# Editing a minibinder against a DUF2384 domain-containing protein

The target was a DUF2384 domain-containing protein from a Gemmatimonadota bacterium.

Target sequence: MSKLEAHATDRTIMMLDRLRGIFDSDAEISRALGVDPAQLSPWRRGQEPSDPAWDRLVDLFAVVSKLEGFYSPARTRTWLEGINAHLGDRSPLYLIRHGDTGEVISAIHATKAGAYV

Starting binder, a 68-residue minibinder: SIDPALLLIGIAIDPETSVEEYWAVVRALLRHDPAGQAKVRAKLEGMSEEEKRAYLYKAAKRALKHAP

Predicted complex (target, then binder):
Amino acid sequence: MSKLEAHATDRTIMMLDRLRGIFDSDAEISRALGVDPAQLSPWRRGQEPSDPAWDRLVDLFAVVSKLEGFYSPARTRTWLEGINAHLGDRSPLYLIRHGDTGEVISAIHATKAGAYV
Amino acid sequence: SIDPALLLIGIAIDPETSVEEYWAVVRALLRHDPAGQAKVRAKLEGMSEEEKRAYLYKAAKRALKHAP
């Protein structure tokens, strides 16, 4: 494994391990990311995620990190999966899968400020 | 931590993160890639502040994959 591949793999594993605090399995993480559930085990063994999958992995990791200390893991999962009228009747995970994570981050800021009920 | 990935984790994308903060992250991740830094710097010219933040976040994500 090249030095560059080792860095990508180390970072992939770090992010997946954080997400396992929110999701109960790699299969559930794969559904959240919109990737084939067979893909996550090869990622852990050194297969590099595609650029789109990498972008979604980083985005989901960032969103979960923003909610740490504000929501419990269980509430974080419920919030990520829930249909939200303030997001145009879309879930945060739907937006992340479609490259619209900026809207999710804005919703987190609004939620922390008490702007939603 | 000295790992640039941890810096990115701690300042995750949002509209209030400044262009300078995002640029600092990108420079750190690309510190051994001056050609890559120059490409990012050139691309920023002509962008609004909002466009710069979005572009720099995307650049940071891609640089994170292979940063030493």

Every structure and outcome here came from computational prediction, and none was measured in an assay.

## A5L/L64E

The predicted verdict on A5L/L64E was greatly reduced binding relative to the starting design, our first reference. In the binder's fourth helix, Leu64 had rested against target Arg11, Trp54 and Val58. Glu64 formed a salt bridge with Arg11 but left the other two, and the binder's neighbouring Lys65 lost its backbone hydrogen bond to target Ala8. Leu5, in the first helix, gained contact with target Arg11, Met14 and Met15. Giving up hydrophobic contact at 64 was the likelier culprit, though the edits were not separated.

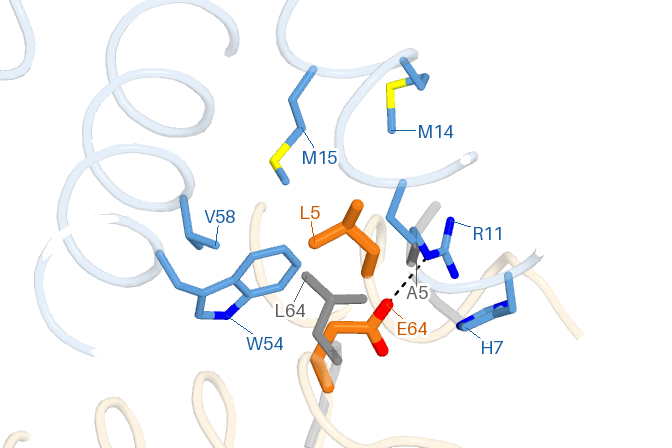
A5L/L64E beside target Arg11, Met14, Met15, Trp54 and Val58, with old side chains gray, new ones orange and target residues blue. The close-ups each come from a single predicted structure, whose polar contacts are dashed; the description keeps to bonds found in a majority of the models.

## A12Y

Per the model, A12Y probably left recognition of the target intact. Neither alanine nor tyrosine at this first-helix position made steady contact, so the added ring apparently had little to offer. The binder's Ile13 gained a backbone hydrogen bond to target Lys66, but the reference stayed.

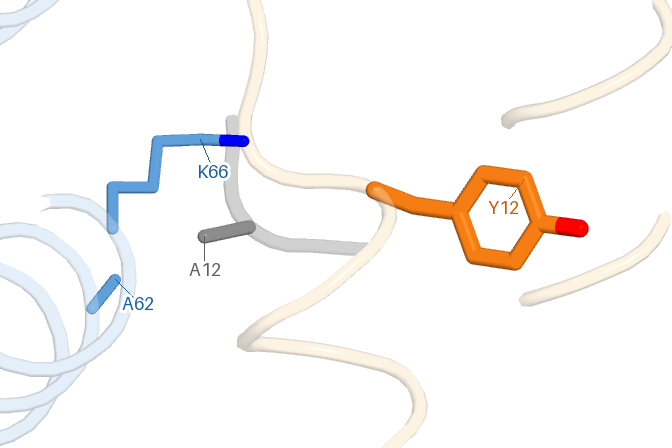
A12Y with target Ala62 and Lys66.

## I13M/Y57R

I13M/Y57R gave a binder predicted to be on par with the reference, and was not kept. Met13 preserved isoleucine's contact with target Ile105, reached Ala62 and made a backbone hydrogen bond to Lys66. In the fourth helix, Arg57 gave up tyrosine's hydrogen bond to target Asp59 and only grazed Gly102 and Ile105. The edits may have offset each other, or both mattered little.

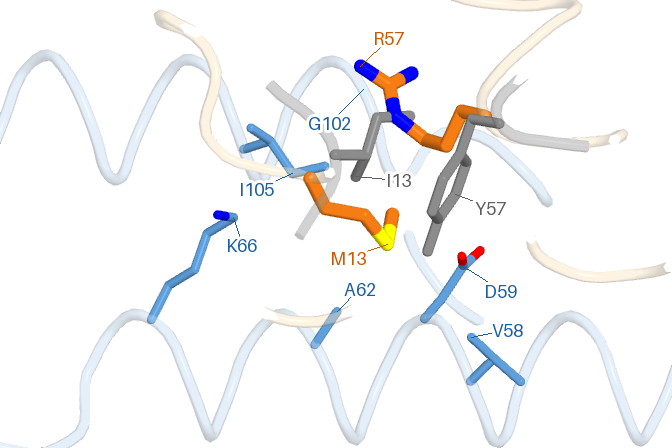
I13M/Y57R with target Asp59, Ala62, Lys66, Gly102 and Ile105.

## D3P/D14N

The computed outcome of D3P/D14N for target engagement was a loss. Both aspartates sat in binder loops and formed salt bridges, Asp3 with target Arg11 and Asp14 with target Lys66. Pro3 lay against target Met14 instead, Asn14 only brushed Lys66, and the binder's His66 came away from target Leu4 and Glu48. Removing acids that faced basic residues plausibly hurt, though neither edit could be blamed alone.

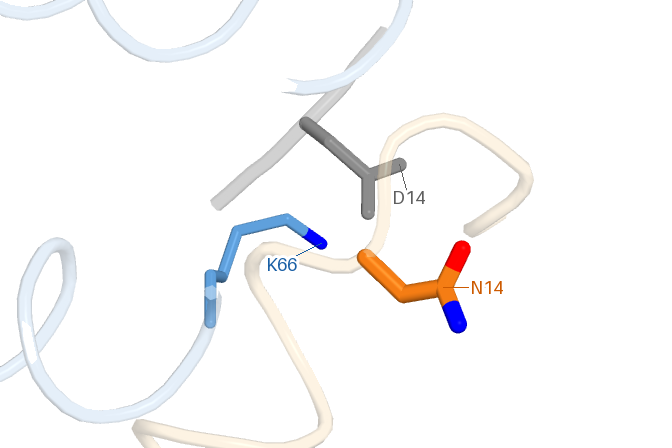
D14N near target Lys66, with the old binder laid onto the new pose.

## A12V/L64R

With A12V/L64R, predicted binding fell sharply. Val12, like alanine, made no steady contact. Arg64 kept the backbone hydrogen bond to target Arg11 but lost leucine's contacts with Trp54 and Val58, and brought its positive charge close to that of Arg11. Both charges had now appeared at 64 in much poorer variants, suggesting that the site preferred a hydrophobic side chain.

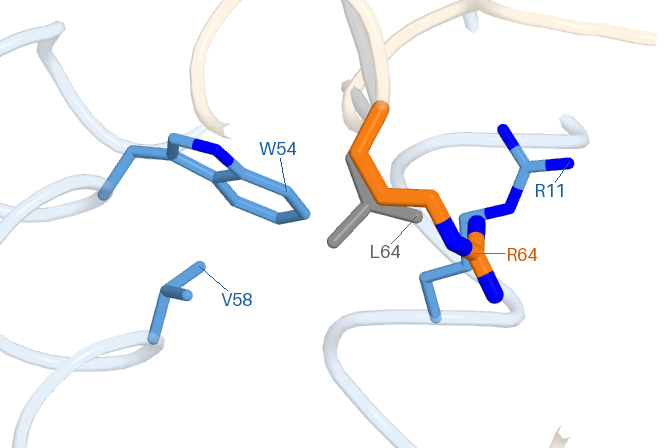
L64R with target Arg11, Trp54 and Val58.

## A38R/L64Y

According to the prediction, A38R/L64Y made the binder better at holding the target, and this variant became the reference. Position 38, in the third helix, had no steady contact before or after. Tyr64 kept the backbone hydrogen bond to target Arg11 and lay against Arg11, Trp54 and now Met15, in place of Val58. A broad ring suits such aromatic and aliphatic neighbours, so tyrosine was the probable contributor, although it was not tested alone. The binder's first helix gained contact with target Phe61 and Ser65, while the Asp3 and Asp14 salt bridges dropped out.

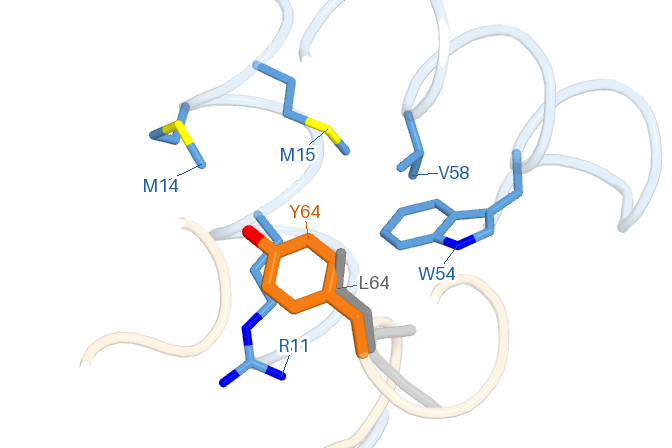
L64Y with target Arg11, Met14, Met15, Trp54 and Val58.

## A12W/Y64E

The modelled verdict on A12W/Y64E was much weaker binding. Trp12 reached target Ile105, which alanine had only skimmed. Glu64 again formed a salt bridge with target Arg11 and this time still touched Trp54, but it lost Met15, and the binder's Lys65 again lost its backbone bond to target Ala8. Glutamate had now accompanied a large loss with different partner edits, so its salt bridge looked a poor exchange for hydrophobic bulk.

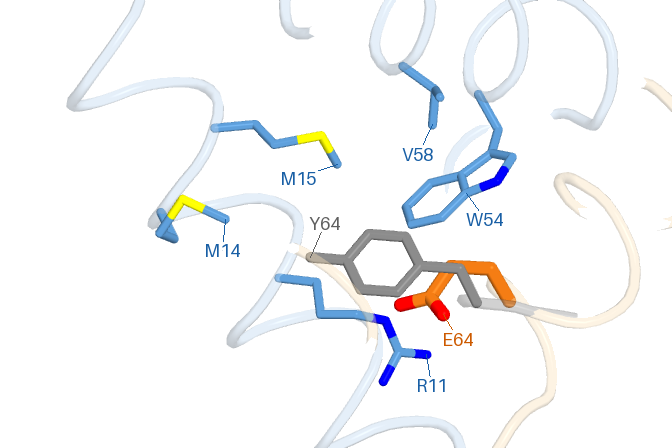
Y64E with target Arg11, Met15, Trp54 and Val58.

## L8E/K65M

In the model, L8E/K65M probably impaired recognition. The binder's Leu8 had only grazed target Val58, and Glu8 made no steady contact. Met65 still lay against target Ala8 and Trp54, as lysine had, but could not reproduce the salt bridge to Asp51 or the hydrogen bond to the Pro49 backbone. The missing amine was a reasonable explanation, although a new charge in the first helix may also have contributed.

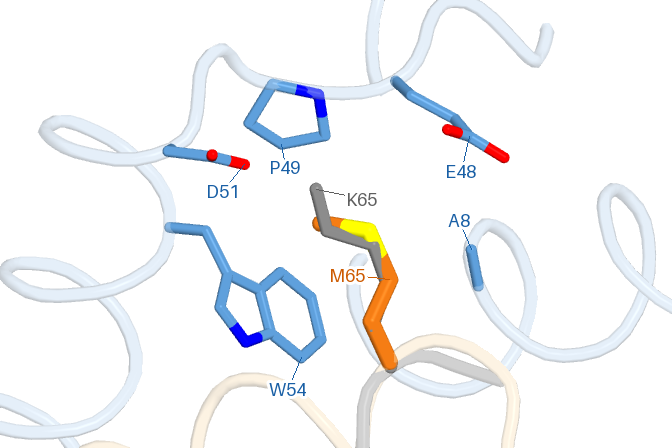
K65M with target Ala8, Pro49, Asp51 and Trp54.

## E21S/Y22R

E21S/Y22R produced a likely better binder in the prediction, and was carried forward as the reference. Neither second-helix position had steady target contact before or after, so direct contacts did not explain the gain. Elsewhere, binder Leu6, Ile13 and Pro15 settled against target Phe61, Ile105 and Gly102, respectively, while binder Ala5 and Ile9 lost contacts. Any effect was presumably indirect.

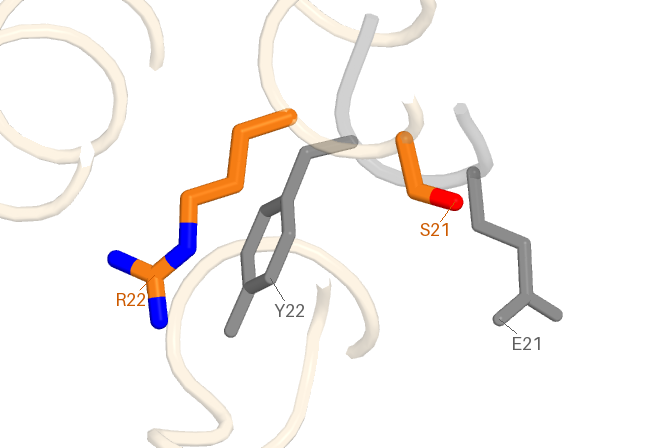
E21S/Y22R, with no target residue close enough to be drawn.

## G10F/K65N

The predicted outcome of G10F/K65N was essentially no change, and the reference stood. In the first helix, Gly10 had offered only a backbone hydrogen bond to target Lys66, whereas Phe10 covered Phe61, Ala62 and Ser65. Asn65 stayed against target Trp54 and hydrogen-bonded to Glu48, but lost lysine's interactions with Ala8, Pro49 and Asp51. A gain at one position could have masked a loss at the other.

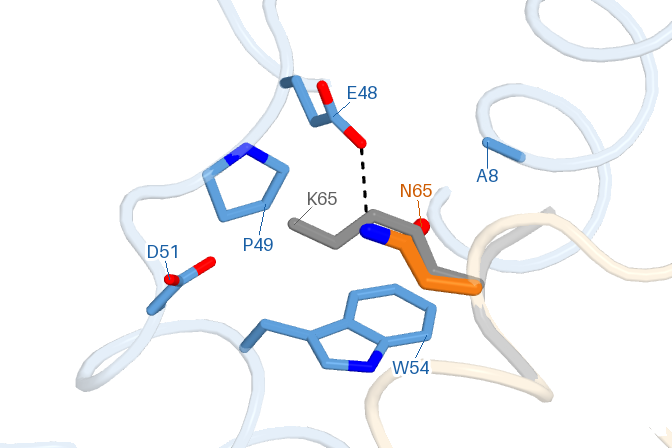
K65N with target Ala8, Glu48, Pro49, Asp51 and Trp54.

## G10F

On its own, G10F improved predicted binding and joined the reference. The ring lay against target Ala62 and Ser65, small residues that presumably left room for it, covering helix surface that glycine could not. This also clarified the preceding variant: K65N had apparently cancelled the benefit. Both replacements for the binder's Lys65 had removed the salt bridge to target Asp51, pointing to the value of a long, positively charged side chain there.

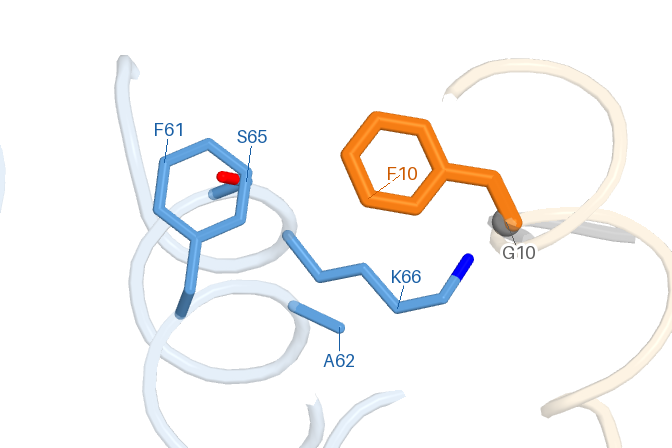
G10F with target Phe61, Ala62, Ser65 and Lys66.

## K58Y

According to the prediction, K58Y made the binder no better or worse at holding the target, and it was not adopted. Lysine and tyrosine alike only brushed target Asp55 from the fourth helix. The position seemed too peripheral for the lost charge or the added ring to matter.

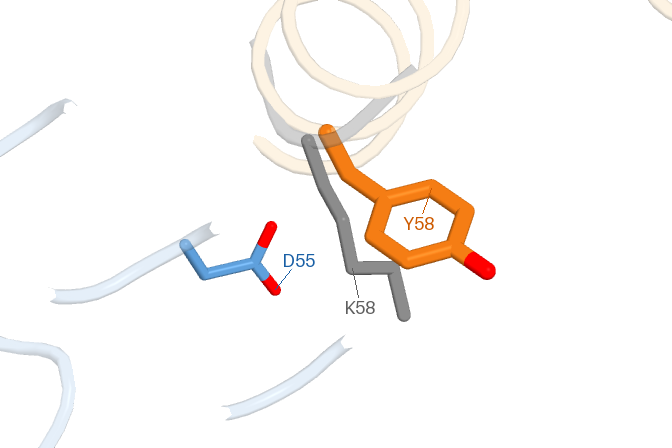
K58Y with target Asp55.

## Y64H

The computed verdict on Y64H was reduced binding. In the current reference, Tyr64 touched target Arg11, Trp54 and Val58. Histidine kept Arg11, including the backbone hydrogen bond, and Trp54, but fell short of Val58. This single edit showed that a ring alone was not sufficient, and the smaller, more polar imidazole probably covered the hydrophobic patch less well.

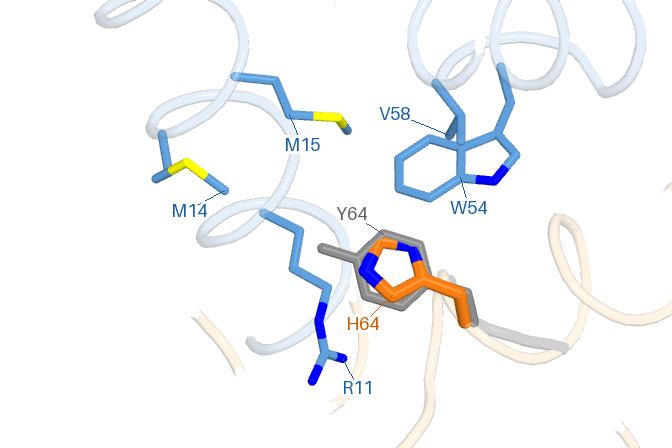
Y64H with target Arg11, Trp54 and Val58.

## Y57V

Per the model, Y57V probably left recognition unchanged, so tyrosine stayed. Valine lost the hydrogen bond to target Asp59 and made no steady contact of its own, while the binder's Asp14 regained its salt bridge to target Lys66. Together with the earlier arginine variant, this suggested that the tyrosine's hydrogen bond was dispensable.

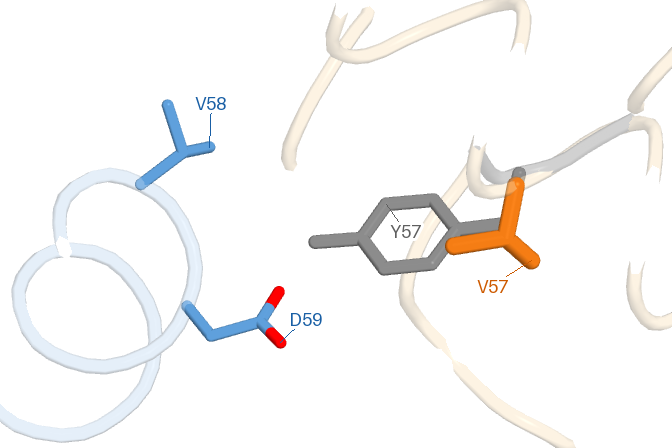
Y57V with target Val58 and Asp59.

## I9A/A67K

I9A/A67K gave what was predicted to be a poorer binder than the reference. The binder's Ile9 had only skimmed target Val58, and Ala9 touched Ala62. In the C-terminal loop, Lys67 kept alanine's backbone hydrogen bond to target Arg11. However, the binder lost its Asp3 salt bridge to Arg11, the Leu6 contact with target Phe61 and the Phe10 contact with target Ala62, despite gaining others. Trimming isoleucine may have reseated the first helix, or lysine may have been unwelcome near Arg11.

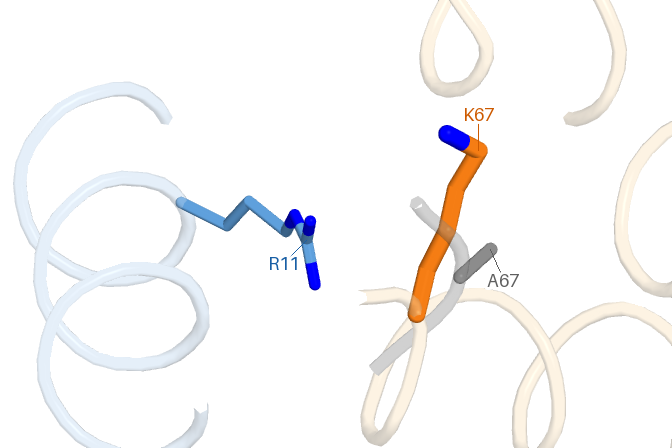
A67K with target Arg11.

## F10Y

The modelled outcome of F10Y for target engagement was no change, and phenylalanine was retained. Tyr10 lay against target Ala62 and Ser65 in the same way and added a hydrogen bond to Ser65. The ring apparently did the useful work, perhaps because a hydroxyl gains little by trading water for a protein partner.

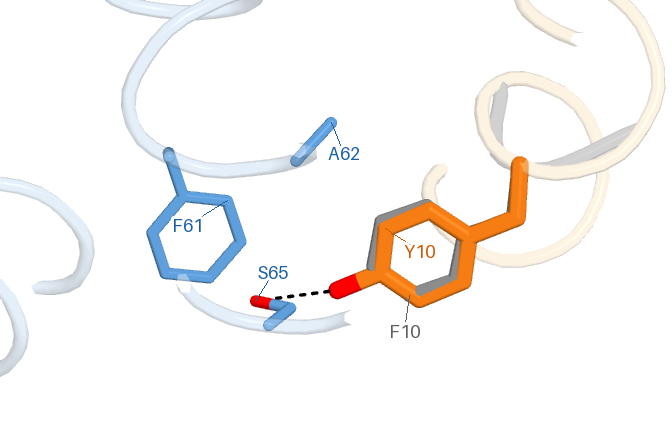
F10Y with target Phe61, Ala62 and Ser65.

## F10W/P68A

With F10W/P68A, predicted binding weakened. Trp10 kept contact with target Ser65 but lost Ala62, and the binder's Asp14 lost a hydrogen bond to target His109. At the binder's C-terminus, proline and alanine both only grazed target His7 and Arg11. The larger indole may have fitted less well than a single ring, though P68A could not be excluded as a cause.

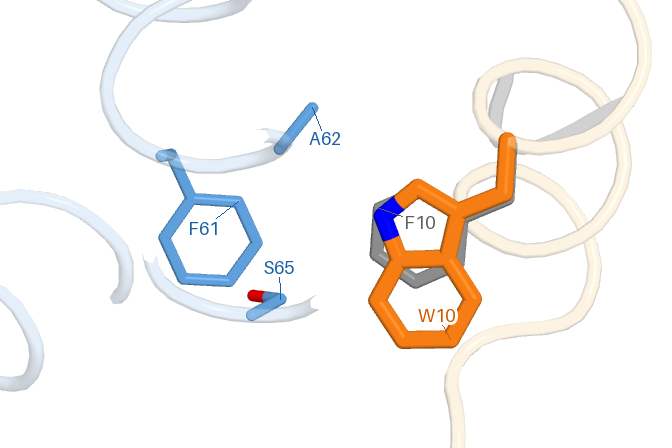
F10W with target Phe61, Ala62 and Ser65.

## The final design and what the target wants

The best design carried G10F/E21S/Y22R/A38R/L64Y. It was predicted to bind far better than the start, with a confidently modelled interface.

Final sequence: SIDPALLLIFIAIDPETSVESRWAVVRALLRHDPAGQRKVRAKLEGMSEEEKRAYLYKAAKRAYKHAP

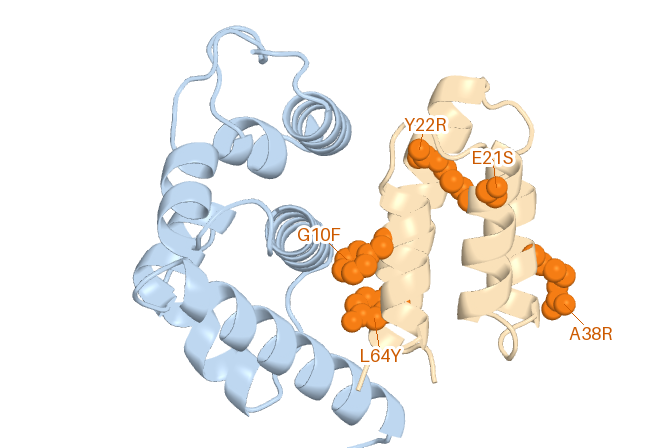
The final complex, with the target pale blue, the binder pale orange and side chains that differ from the start as orange spheres.

The predictions favored a large, mostly hydrophobic side chain at binder position 64, best of all tyrosine among those tried, against target Arg11, Trp54 and Val58. At binder position 10 they favored phenylalanine or tyrosine over target Ala62 and Ser65. At 65 they favored lysine, whose chain lay along target Trp54 while its amine paired with Asp51.

Around these, binder Lys61 and Arg62 met the target's acidic Asp51, Asp55 and Asp59, and binder Asp3 paired with target Arg11. Binder Leu6 rested on target Phe61, and binder Ile13 and Pro15 on target Ile105. These contacts were present in the final model, but their individual worth was not tested. Binder positions 57 and 58 appeared tolerant, as did 12 for tyrosine, and the benefit of Ser21 and Arg22 remained unexplained.

The predictions argued against a charge or histidine at 64 and against removing the positive charge at 65. Less firmly, they disfavored tryptophan at 10 and the paired edits D3P/D14N and I9A/A67K. Overall, they favored well-fitted rings on the target's helices, and an added salt bridge did not make up for lost hydrophobic contact.